An isoleucine in a loop of the target stands out at this site, with two helices and the tail of a 78-residue minibinder gathered around it. The target is a HIT domain-containing protein from a Thermoplasmata archaeon. All structures and binding outcomes here come from a predictive model, and none has been measured.

Target sequence: MPPGTPSAEPCIFCDIVAHRAPAYLVYEDAEAIAFLDIFPFTRGHLLVVPRHHVPRLTDLAPEEHAPYIRALATICRRAERLSPDYNVTLNQGAAAGQIVFHLHFHVIPRYGEANPFTPSARRRLSEEEARALVAELSPP

Starting binder: MKDKELKKLAKELAKNMSEDEITDFGYDIKEVMQGGVEKESLKKYEPKIGKGDNKALRKLANYLMREAIKRGNPIYIS

Predicted complex (target, then binder):
Amino acid sequence: MPPGTPSAEPCIFCDIVAHRAPAYLVYEDAEAIAFLDIFPFTRGHLLVVPRHHVPRLTDLAPEEHAPYIRALATICRRAERLSPDYNVTLNQGAAAGQIVFHLHFHVIPRYGEANPFTPSARRRLSEEEARALVAELSPP
Amino acid sequence: MKDKELKKLAKELAKNMSEDEITDFGYDIKEVMQGGVEKESLKKYEPKIGKGDNKALRKLANYLMREAIKRGNPIYIS
Repeated sequence: MPPGTPSAEPCIFCDIVAHRAPAYLVYEDAEAIAFLDIFPFTRGHLLVVPRHHVPRLTDLAPEEHAPYIRALATICRRAERLSPDYNVTLNQGAAAGQIVFHLHFHVIPRYGEANPFTPSARRRLSEEEARALVAELSPP
Repeated sequence: MKDKELKKLAKELAKNMSEDEITDFGYDIKEVMQGGVEKESLKKYEPKIGKGDNKALRKLANYLMREAIKRGNPIYIS
């Protein structure tokens, strides 16, 4: 499929996939893209997004599962440059806190801190820190 | 609240908010949607939106992200 195929509904993640909106990208292939969360729970919090716009994991076609999981595993290996320990989470549906209805896994490195998944934990990522993380998490 | 009204509300809100304020408001929406939390920032809009209308709240958050894109400073509430 050509990149940038318009969706019927506006979606910020579709715009990032199509390079119509900026993001701090660390990975992309034919199936998926990964970029920094700009309001992270922890340093290096990443989002892993399939290029195909579907709201839920269960909406991906069966043949898309393996490539997407391979991308996720690749990103987990990148996160291991920051910490051997991380959460991999998925919020599916509004009651679970999904705002953007374009499927995305969170990869959230952990550093031995108190539980960062509290109401007040998120903090804005500075541009300086984002650039440092992109350099650390991109291919050599 | 209908889609057109939510888009209009998002435009009105974004006019008076920085990107940081839009982000904070979006995460307030997310917390209210997950339940058990009230946010002062949302209370004055709840009668118009519909108290507990998580579909409308989610749409409002998405329209706010679109307004930030139009300003050249995209955000995403994940």

That isoleucine is the target's Ile99. Each step mutates the binder and is judged against the baseline, the best design so far.

What happens on changing Pro74 to Ala and Tyr76 to Arg? In the binder's tail, Pro74 rests on target Pro22. Tyr76 nestles among target Ile12, Phe13, Ile16, Phe35, Ile38 and Leu47 and hydrogen-bonds to the Leu36 backbone.

The variant is a poorer predicted binder, and the model cannot place it reliably. A charged arginine probably suits that greasy pocket badly, although the loss of proline may contribute.

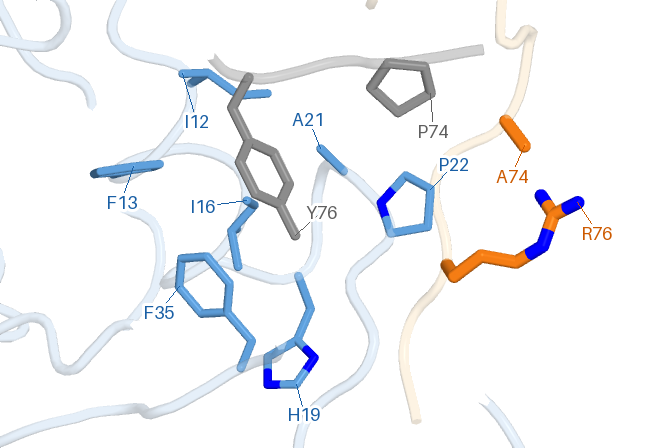
Tyr76 to Arg and Pro74 to Ala are overlaid on the earlier pose, with old side chains gray, new ones orange, and target residues including Ile12, Pro22 and Phe35 blue. Here and below, any dashes link polar atoms that lie close in one sampled model; some don't hold up in repeat predictions, and the text doesn't count them.

How about Asn62 to Glu with Arg66 to Lys? On helix 4, Asn62 hydrogen-bonds to the backbone of target Ile99, and Arg66 lies against target Pro10.

Predicted binding is about the same, so the baseline stays. Glu62 finds no lasting partner, while Lys66 forms a salt bridge with target Glu9. Binder Arg58 takes over the bond to Ile99, which may offset the loss.

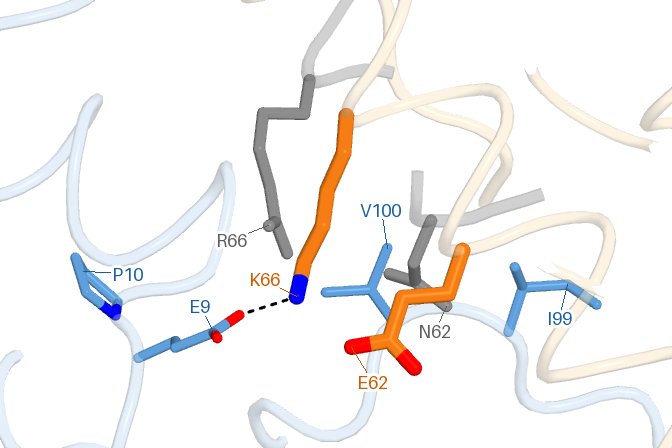
Arg66 to Lys and Asn62 to Glu appear with target Glu9, Pro10 and Ile99.

What follows from Tyr27 to Gln and Met65 to Ile? Tyr27, on helix 2, lies against target Phe39 and Arg122 and hydrogen-bonds to the latter. Met65, on helix 4, touches target Val100.

The pair is expected to hurt. Gln27 only grazes Arg122, and Ile65 meets target Ile12 instead of Val100. Losing the broad aromatic surface is a plausible cost, but either mutation could be responsible.

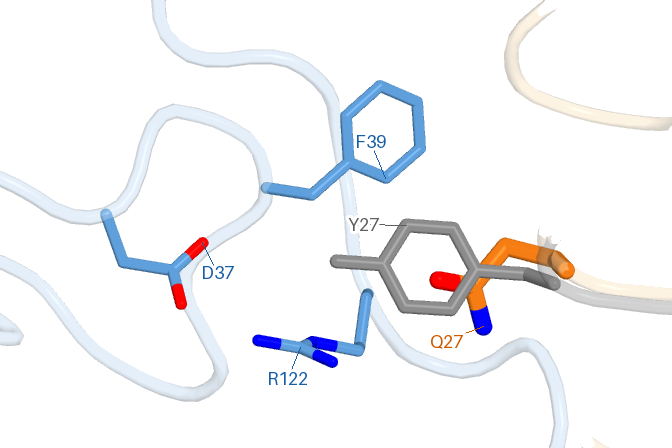
Tyr27 to Gln is shown with target Asp37, Phe39 and Arg122.

What does Arg58 to Ile do alone? This helix 4 arginine leans on target Ile99 and Phe101.

The result is a better predicted binder and becomes the baseline. Ile58 keeps only the Phe101 contact, while binder Glu19 and Tyr63 gain hydrogen bonds to target Arg124 and Glu9, respectively. A compact nonpolar side chain may suit the phenyl ring, though the benefit could also lie in those other adjustments.

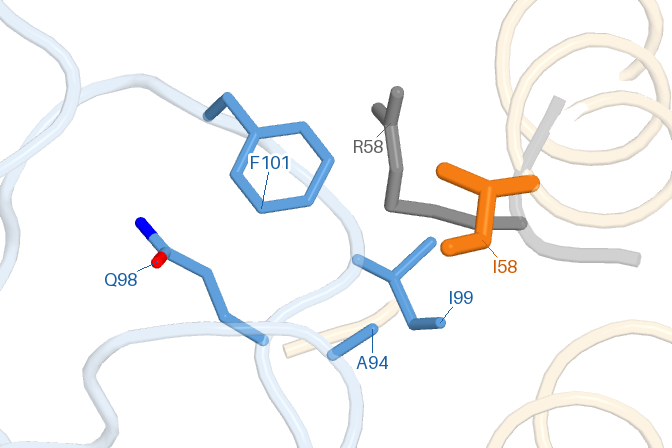
Arg58 to Ile is drawn beside target Ile99 and Phe101.

How does Ile58 to Trp fare? The isoleucine's partner is target Phe101.

By the model, this variant is less likely to bind, so Ile58 stays. Trp58 reaches target Glu9 and Phe101 and bonds to the Ile99 backbone, but binder Asn62 loses its own bond there. The bulky ring may unsettle its neighbors enough to outweigh its added contacts.

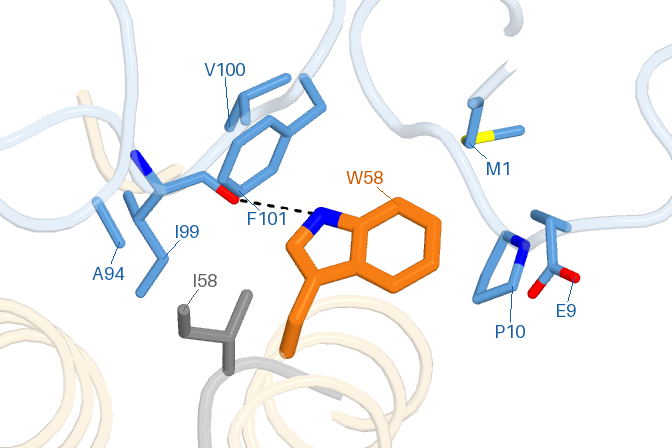
Ile58 to Trp appears with target Glu9, Ile99 and Phe101.

What comes of Lys30 to Leu and Arg66 to Val? Lys30, on helix 2, touches target Gly97 and Ile99 and bonds to the Gly97 backbone, close to the like charge of Arg122. In this baseline, Arg66 touches target Pro10 and pairs with Asp15.

Together they make a poorer predicted binder. Leu30 retains Ile99 and Val66 retains Pro10, but the hydrogen bond and salt bridge vanish. Those polar links may be worth more than relief from the charge repulsion.

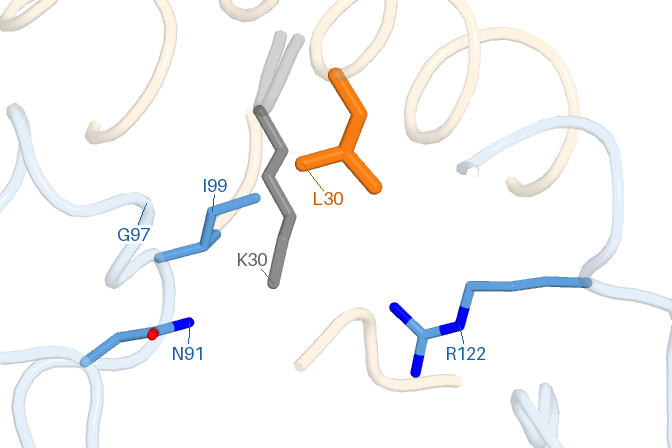
Lys30 to Leu is shown near target Gly97, Ile99 and Arg122.

What if Thr23 to Ile is combined with Ile58 to Arg? Thr23, on helix 2, touches target Phe39 and hydrogen-bonds to Arg124, while Ile58 sits against target Phe101.

This step is expected to help, and both mutations enter the baseline. Ile23 fits against target Ile38, Phe39 and Arg124. Arg58 touches target Ile99 and Phe101, bonds to the Ile99 backbone and forms a salt bridge with Glu9. Since the design now differs from the start only at position 23, the net gain belongs to Ile23, probably through fuller nonpolar packing.

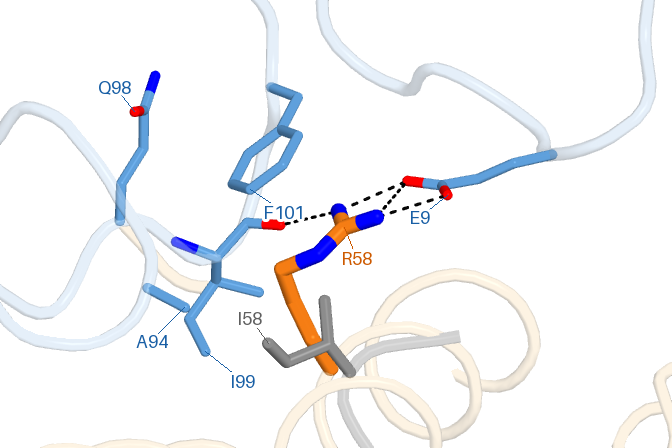
Ile58 to Arg is drawn with target Glu9, Ile99 and Phe101.

What is the effect of Tyr27 to Phe? The tyrosine covers target Phe39 and Arg122 and hydrogen-bonds to that arginine. The mutation removes only its hydroxyl.

The model finds binding less likely. Phe27 keeps Phe39 but loses Arg122. Nearby, binder Asp20 loses its salt bridge to target Arg124, and binder Ile23 leaves target Ile38 and Arg124. The hydroxyl seems to help position this whole stretch of helix.

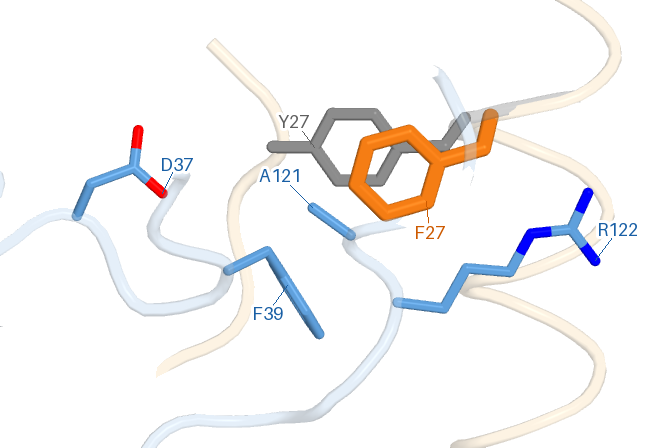
Tyr27 to Phe appears beside target Phe39 and Arg122.

And Tyr27 to Phe together with Glu31 to Pro? Tyr27 engages target Phe39 and Arg122, and Glu31, a helical turn away, touches target Pro119.

This is a far poorer predicted binder. Phe27 touches both partners without the hydrogen bond, and Pro31 makes no stable contact. The drop exceeds that for Phe27 alone, which implicates proline, perhaps because it cannot donate the backbone hydrogen bond a helix needs.

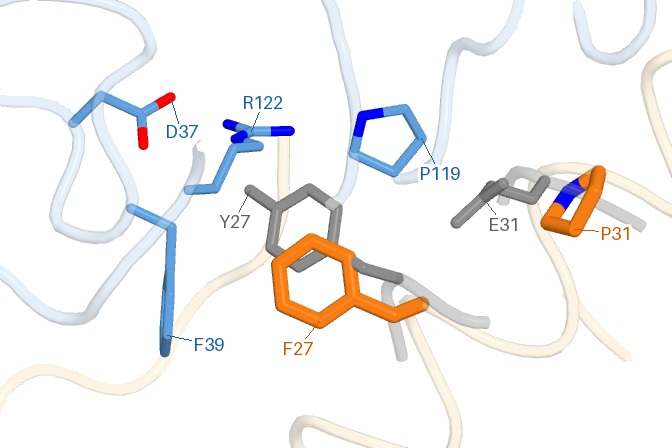
Tyr27 to Phe and Glu31 to Pro are shown with target Phe39, Pro119 and Arg122.

What do Tyr27 to Asp and Asn73 to Asp bring? Tyr27 lies on target Phe39 and the positively charged Arg122, while Asn73, in the tail, just brushes target Pro22.

They are expected to hurt greatly. Asp27 forms a salt bridge with Arg122 but gives up Phe39, and Asp73 has no regular partner. Binder Asp20 and Ile23 again lose target Arg124. Charge pairing apparently cannot replace the ring here, though Asp73 may share the blame.

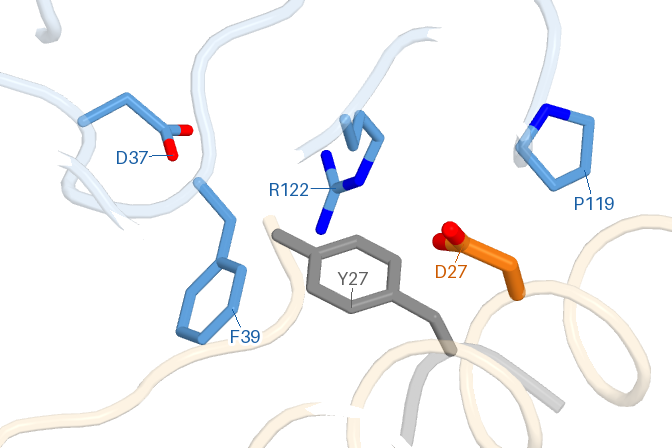
Tyr27 to Asp is drawn near target Asp37, Phe39 and Arg122.

How does the design respond to Asp24 to Ser and Pro74 to Phe? Asp24, on helix 2, skims target Phe39, and Pro74 now sits against target Pro22, Ala23 and Tyr24.

It becomes less likely to bind, by the model. Ser24 makes no persistent contact, and Phe74 lies on target Ala21 and Pro22 instead. Compact, rigid proline may fit this loop better, but the two mutations are not separated.

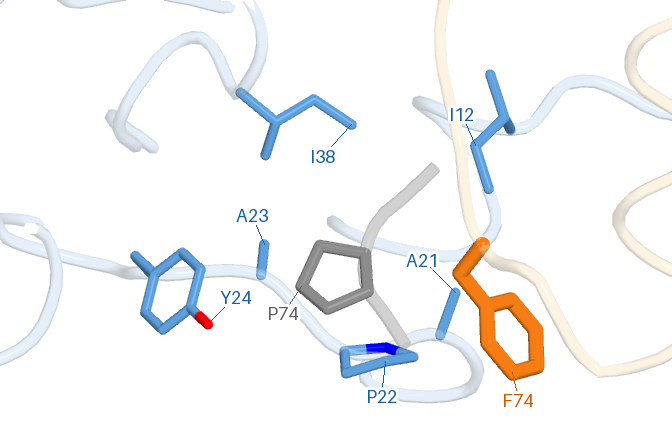
Pro74 to Phe appears with target Ala21, Pro22 and Tyr24.

What about Ile23 to Val with Glu31 to Gln? Ile23 spans target Ile38, Phe39 and Arg124, and Glu31 meets target Pro119.

A poorer predicted binder results. Gln31 keeps Pro119, but Val23 reaches only Phe39, and binder Ser78 loses a backbone hydrogen bond to target His106. Valine may be too short, like the earlier threonine, although removing the charge at position 31 could also matter.

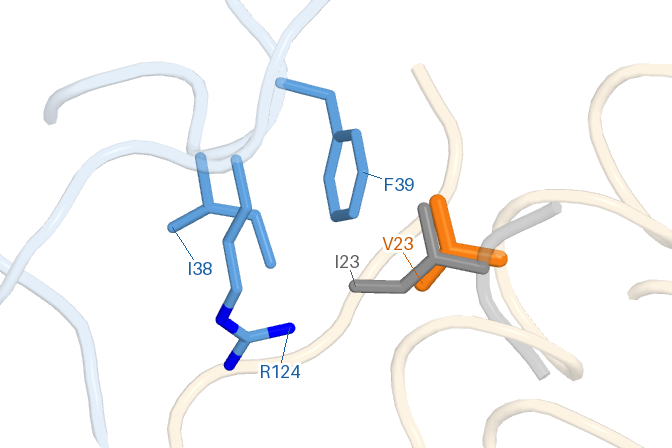
Ile23 to Val is shown against target Ile38, Phe39 and Arg124.

Where do Asn62 to Gln and Asn73 to Tyr lead? Asn62 bonds to the backbone of target Ile99, and Asn73 lightly touches target Pro22.

The model makes this variant much less likely to bind. Gln62 turns to bond with the backbone of target Pro10, while Tyr73 remains at the fringe of Pro22. Binder Arg58 also loses its bond to Ile99, so leaving that backbone without either partner may be the cost.

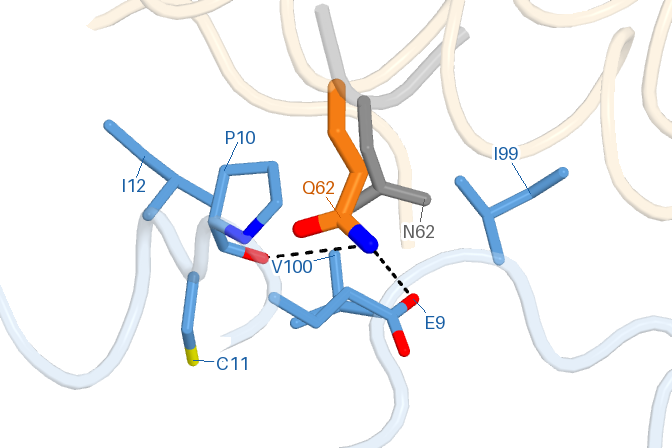
Asn62 to Gln is drawn with target Pro10 and Ile99.

What happens with Asn62 to Arg and Ile75 to Met? Asn62 holds the backbone of target Ile99, while Ile75, in the tail, grazes target Ile12, Ile38 and Arg124.

The combination is expected to hurt badly. Arg62 pairs with target Glu9, and Met75 keeps the same faint contacts. Again neither binder position 58 nor 62 bonds to Ile99. That may explain the contrast with the tolerated Glu62 variant, where Arg58 supplies the bond, though each carries a second mutation.

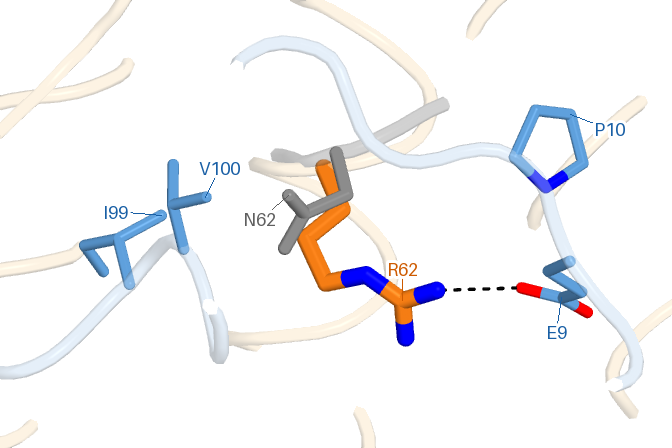
Asn62 to Arg appears near target Glu9, Pro10 and Ile99.

How do Asp53 to Asn and Ile69 to Val turn out? Asp53 sits in a binder loop with no consistent target contact, and Ile69, on helix 4, touches target Ile12.

They give a better predicted binder, which becomes the baseline. Val69 meets both Ile12 and target Pro22, and binder Lys30 regains a bond to the target Gly97 backbone that the previous baseline lacked. The smaller side chain may let the helix settle closer. Asn53 still has no partner, so contacts cannot explain any part it plays.

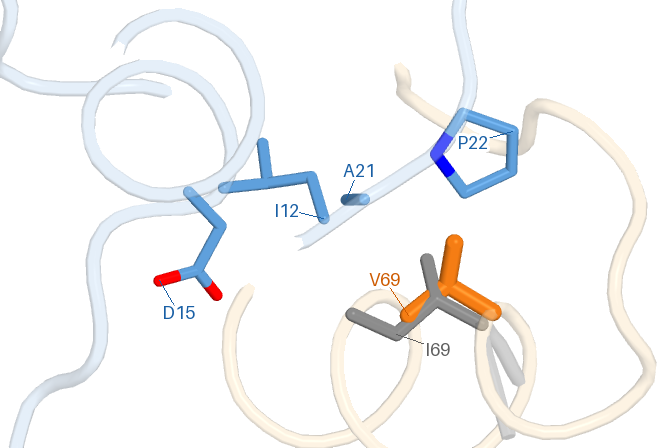
Ile69 to Val is shown with target Ile12 and Pro22.

What results from Gln34 to Lys and Pro74 to Met? Gln34, on helix 2, rests on target Ala96 and Gly97, and Pro74 on target Pro22, Ala23 and Tyr24.

Binding is far less likely, by the model. Lys34 keeps only Gly97, while Met74 retains proline's partners and adds target Ile38. However, binder Ile23 loses Ile38, Lys30 its Gly97 bond, and Val69 its Pro22 contact. Methionine may be competing with Ile23 for the same surface.

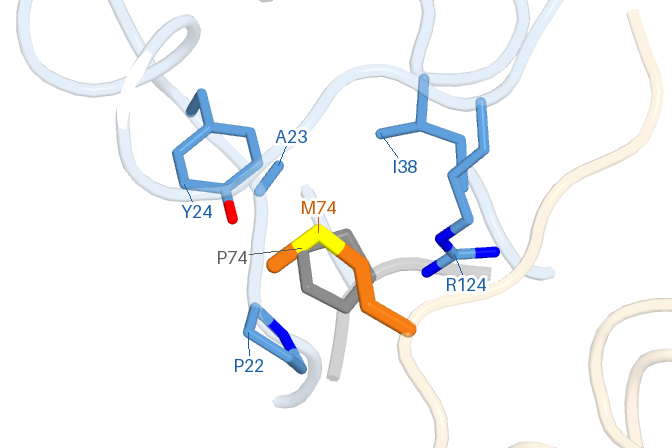
Pro74 to Met is drawn beside target Pro22, Tyr24 and Ile38.

What if Tyr27 to Phe accompanies Gln34 to Lys? Tyr27 touches target Phe39 and bonds to Arg122, and Gln34 touches target Ala96 and Gly97.

This pair is expected to hurt. Phe27 keeps both partners but not the hydrogen bond, and Lys34 loses Ala96. Binder Asp20 and Ile23 let go of target Arg124, as with Phe27 alone, so the missing hydroxyl is a likely contributor.

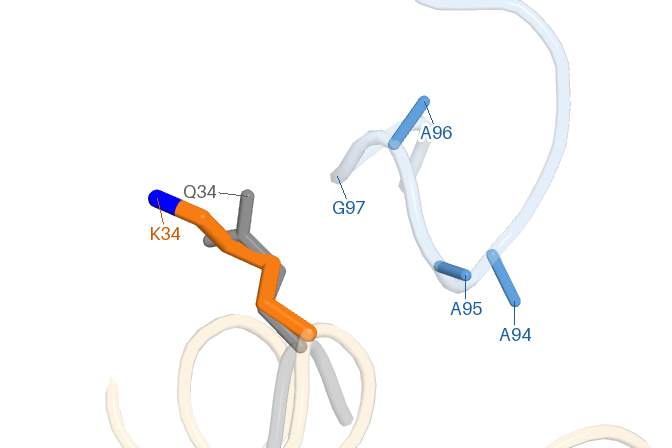
Gln34 to Lys appears with target Ala96 and Gly97.

The best design overall carries Thr23 to Ile, Asp53 to Asn and Ile69 to Val, with Arg58 restored. It is a far better predicted binder than the start, and its interface is modelled with confidence.

Final binder: MKDKELKKLAKELAKNMSEDEIIDFGYDIKEVMQGGVEKESLKKYEPKIGKGNNKALRKLANYLMREAVKRGNPIYIS

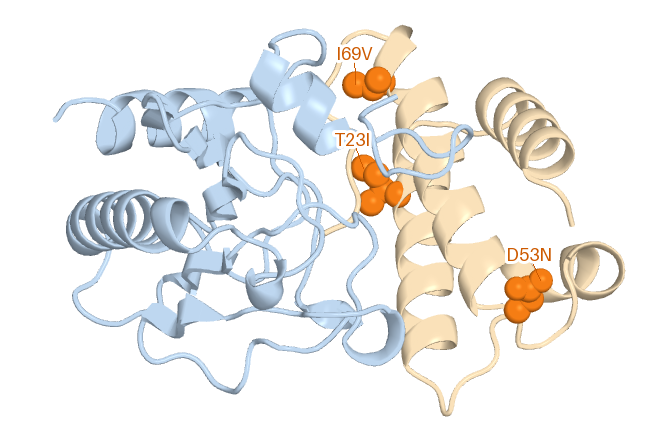
The whole final complex shows the target in pale blue and the binder in pale orange, with side chains that differ from the start as orange spheres.

On binder helix 2, the predictions favor isoleucine at 23, long enough to span target Ile38, Phe39 and Arg124, and tyrosine at 27, with both ring and hydroxyl for target Phe39 and Arg122. Acidic residues at 19 and 20 pair with target Arg124, while Lys30 and Gln34 meet the target loop around Gly97.

On helix 4, they favor a hydrogen bond to the target Ile99 backbone, supplied here by Asn62 and Arg58, and a small nonpolar valine at 69, tested only alongside Asn53. In the tail, they favor proline at 74 and an aromatic Tyr76 in the hydrophobic pocket.

The predictions argue against proline within helix 2, tryptophan at 58 and removal of the Tyr27 hydroxyl. Paired mutations also caution against a charge at 76, larger residues at 74, and trading established packing or backbone hydrogen bonds for a new salt bridge.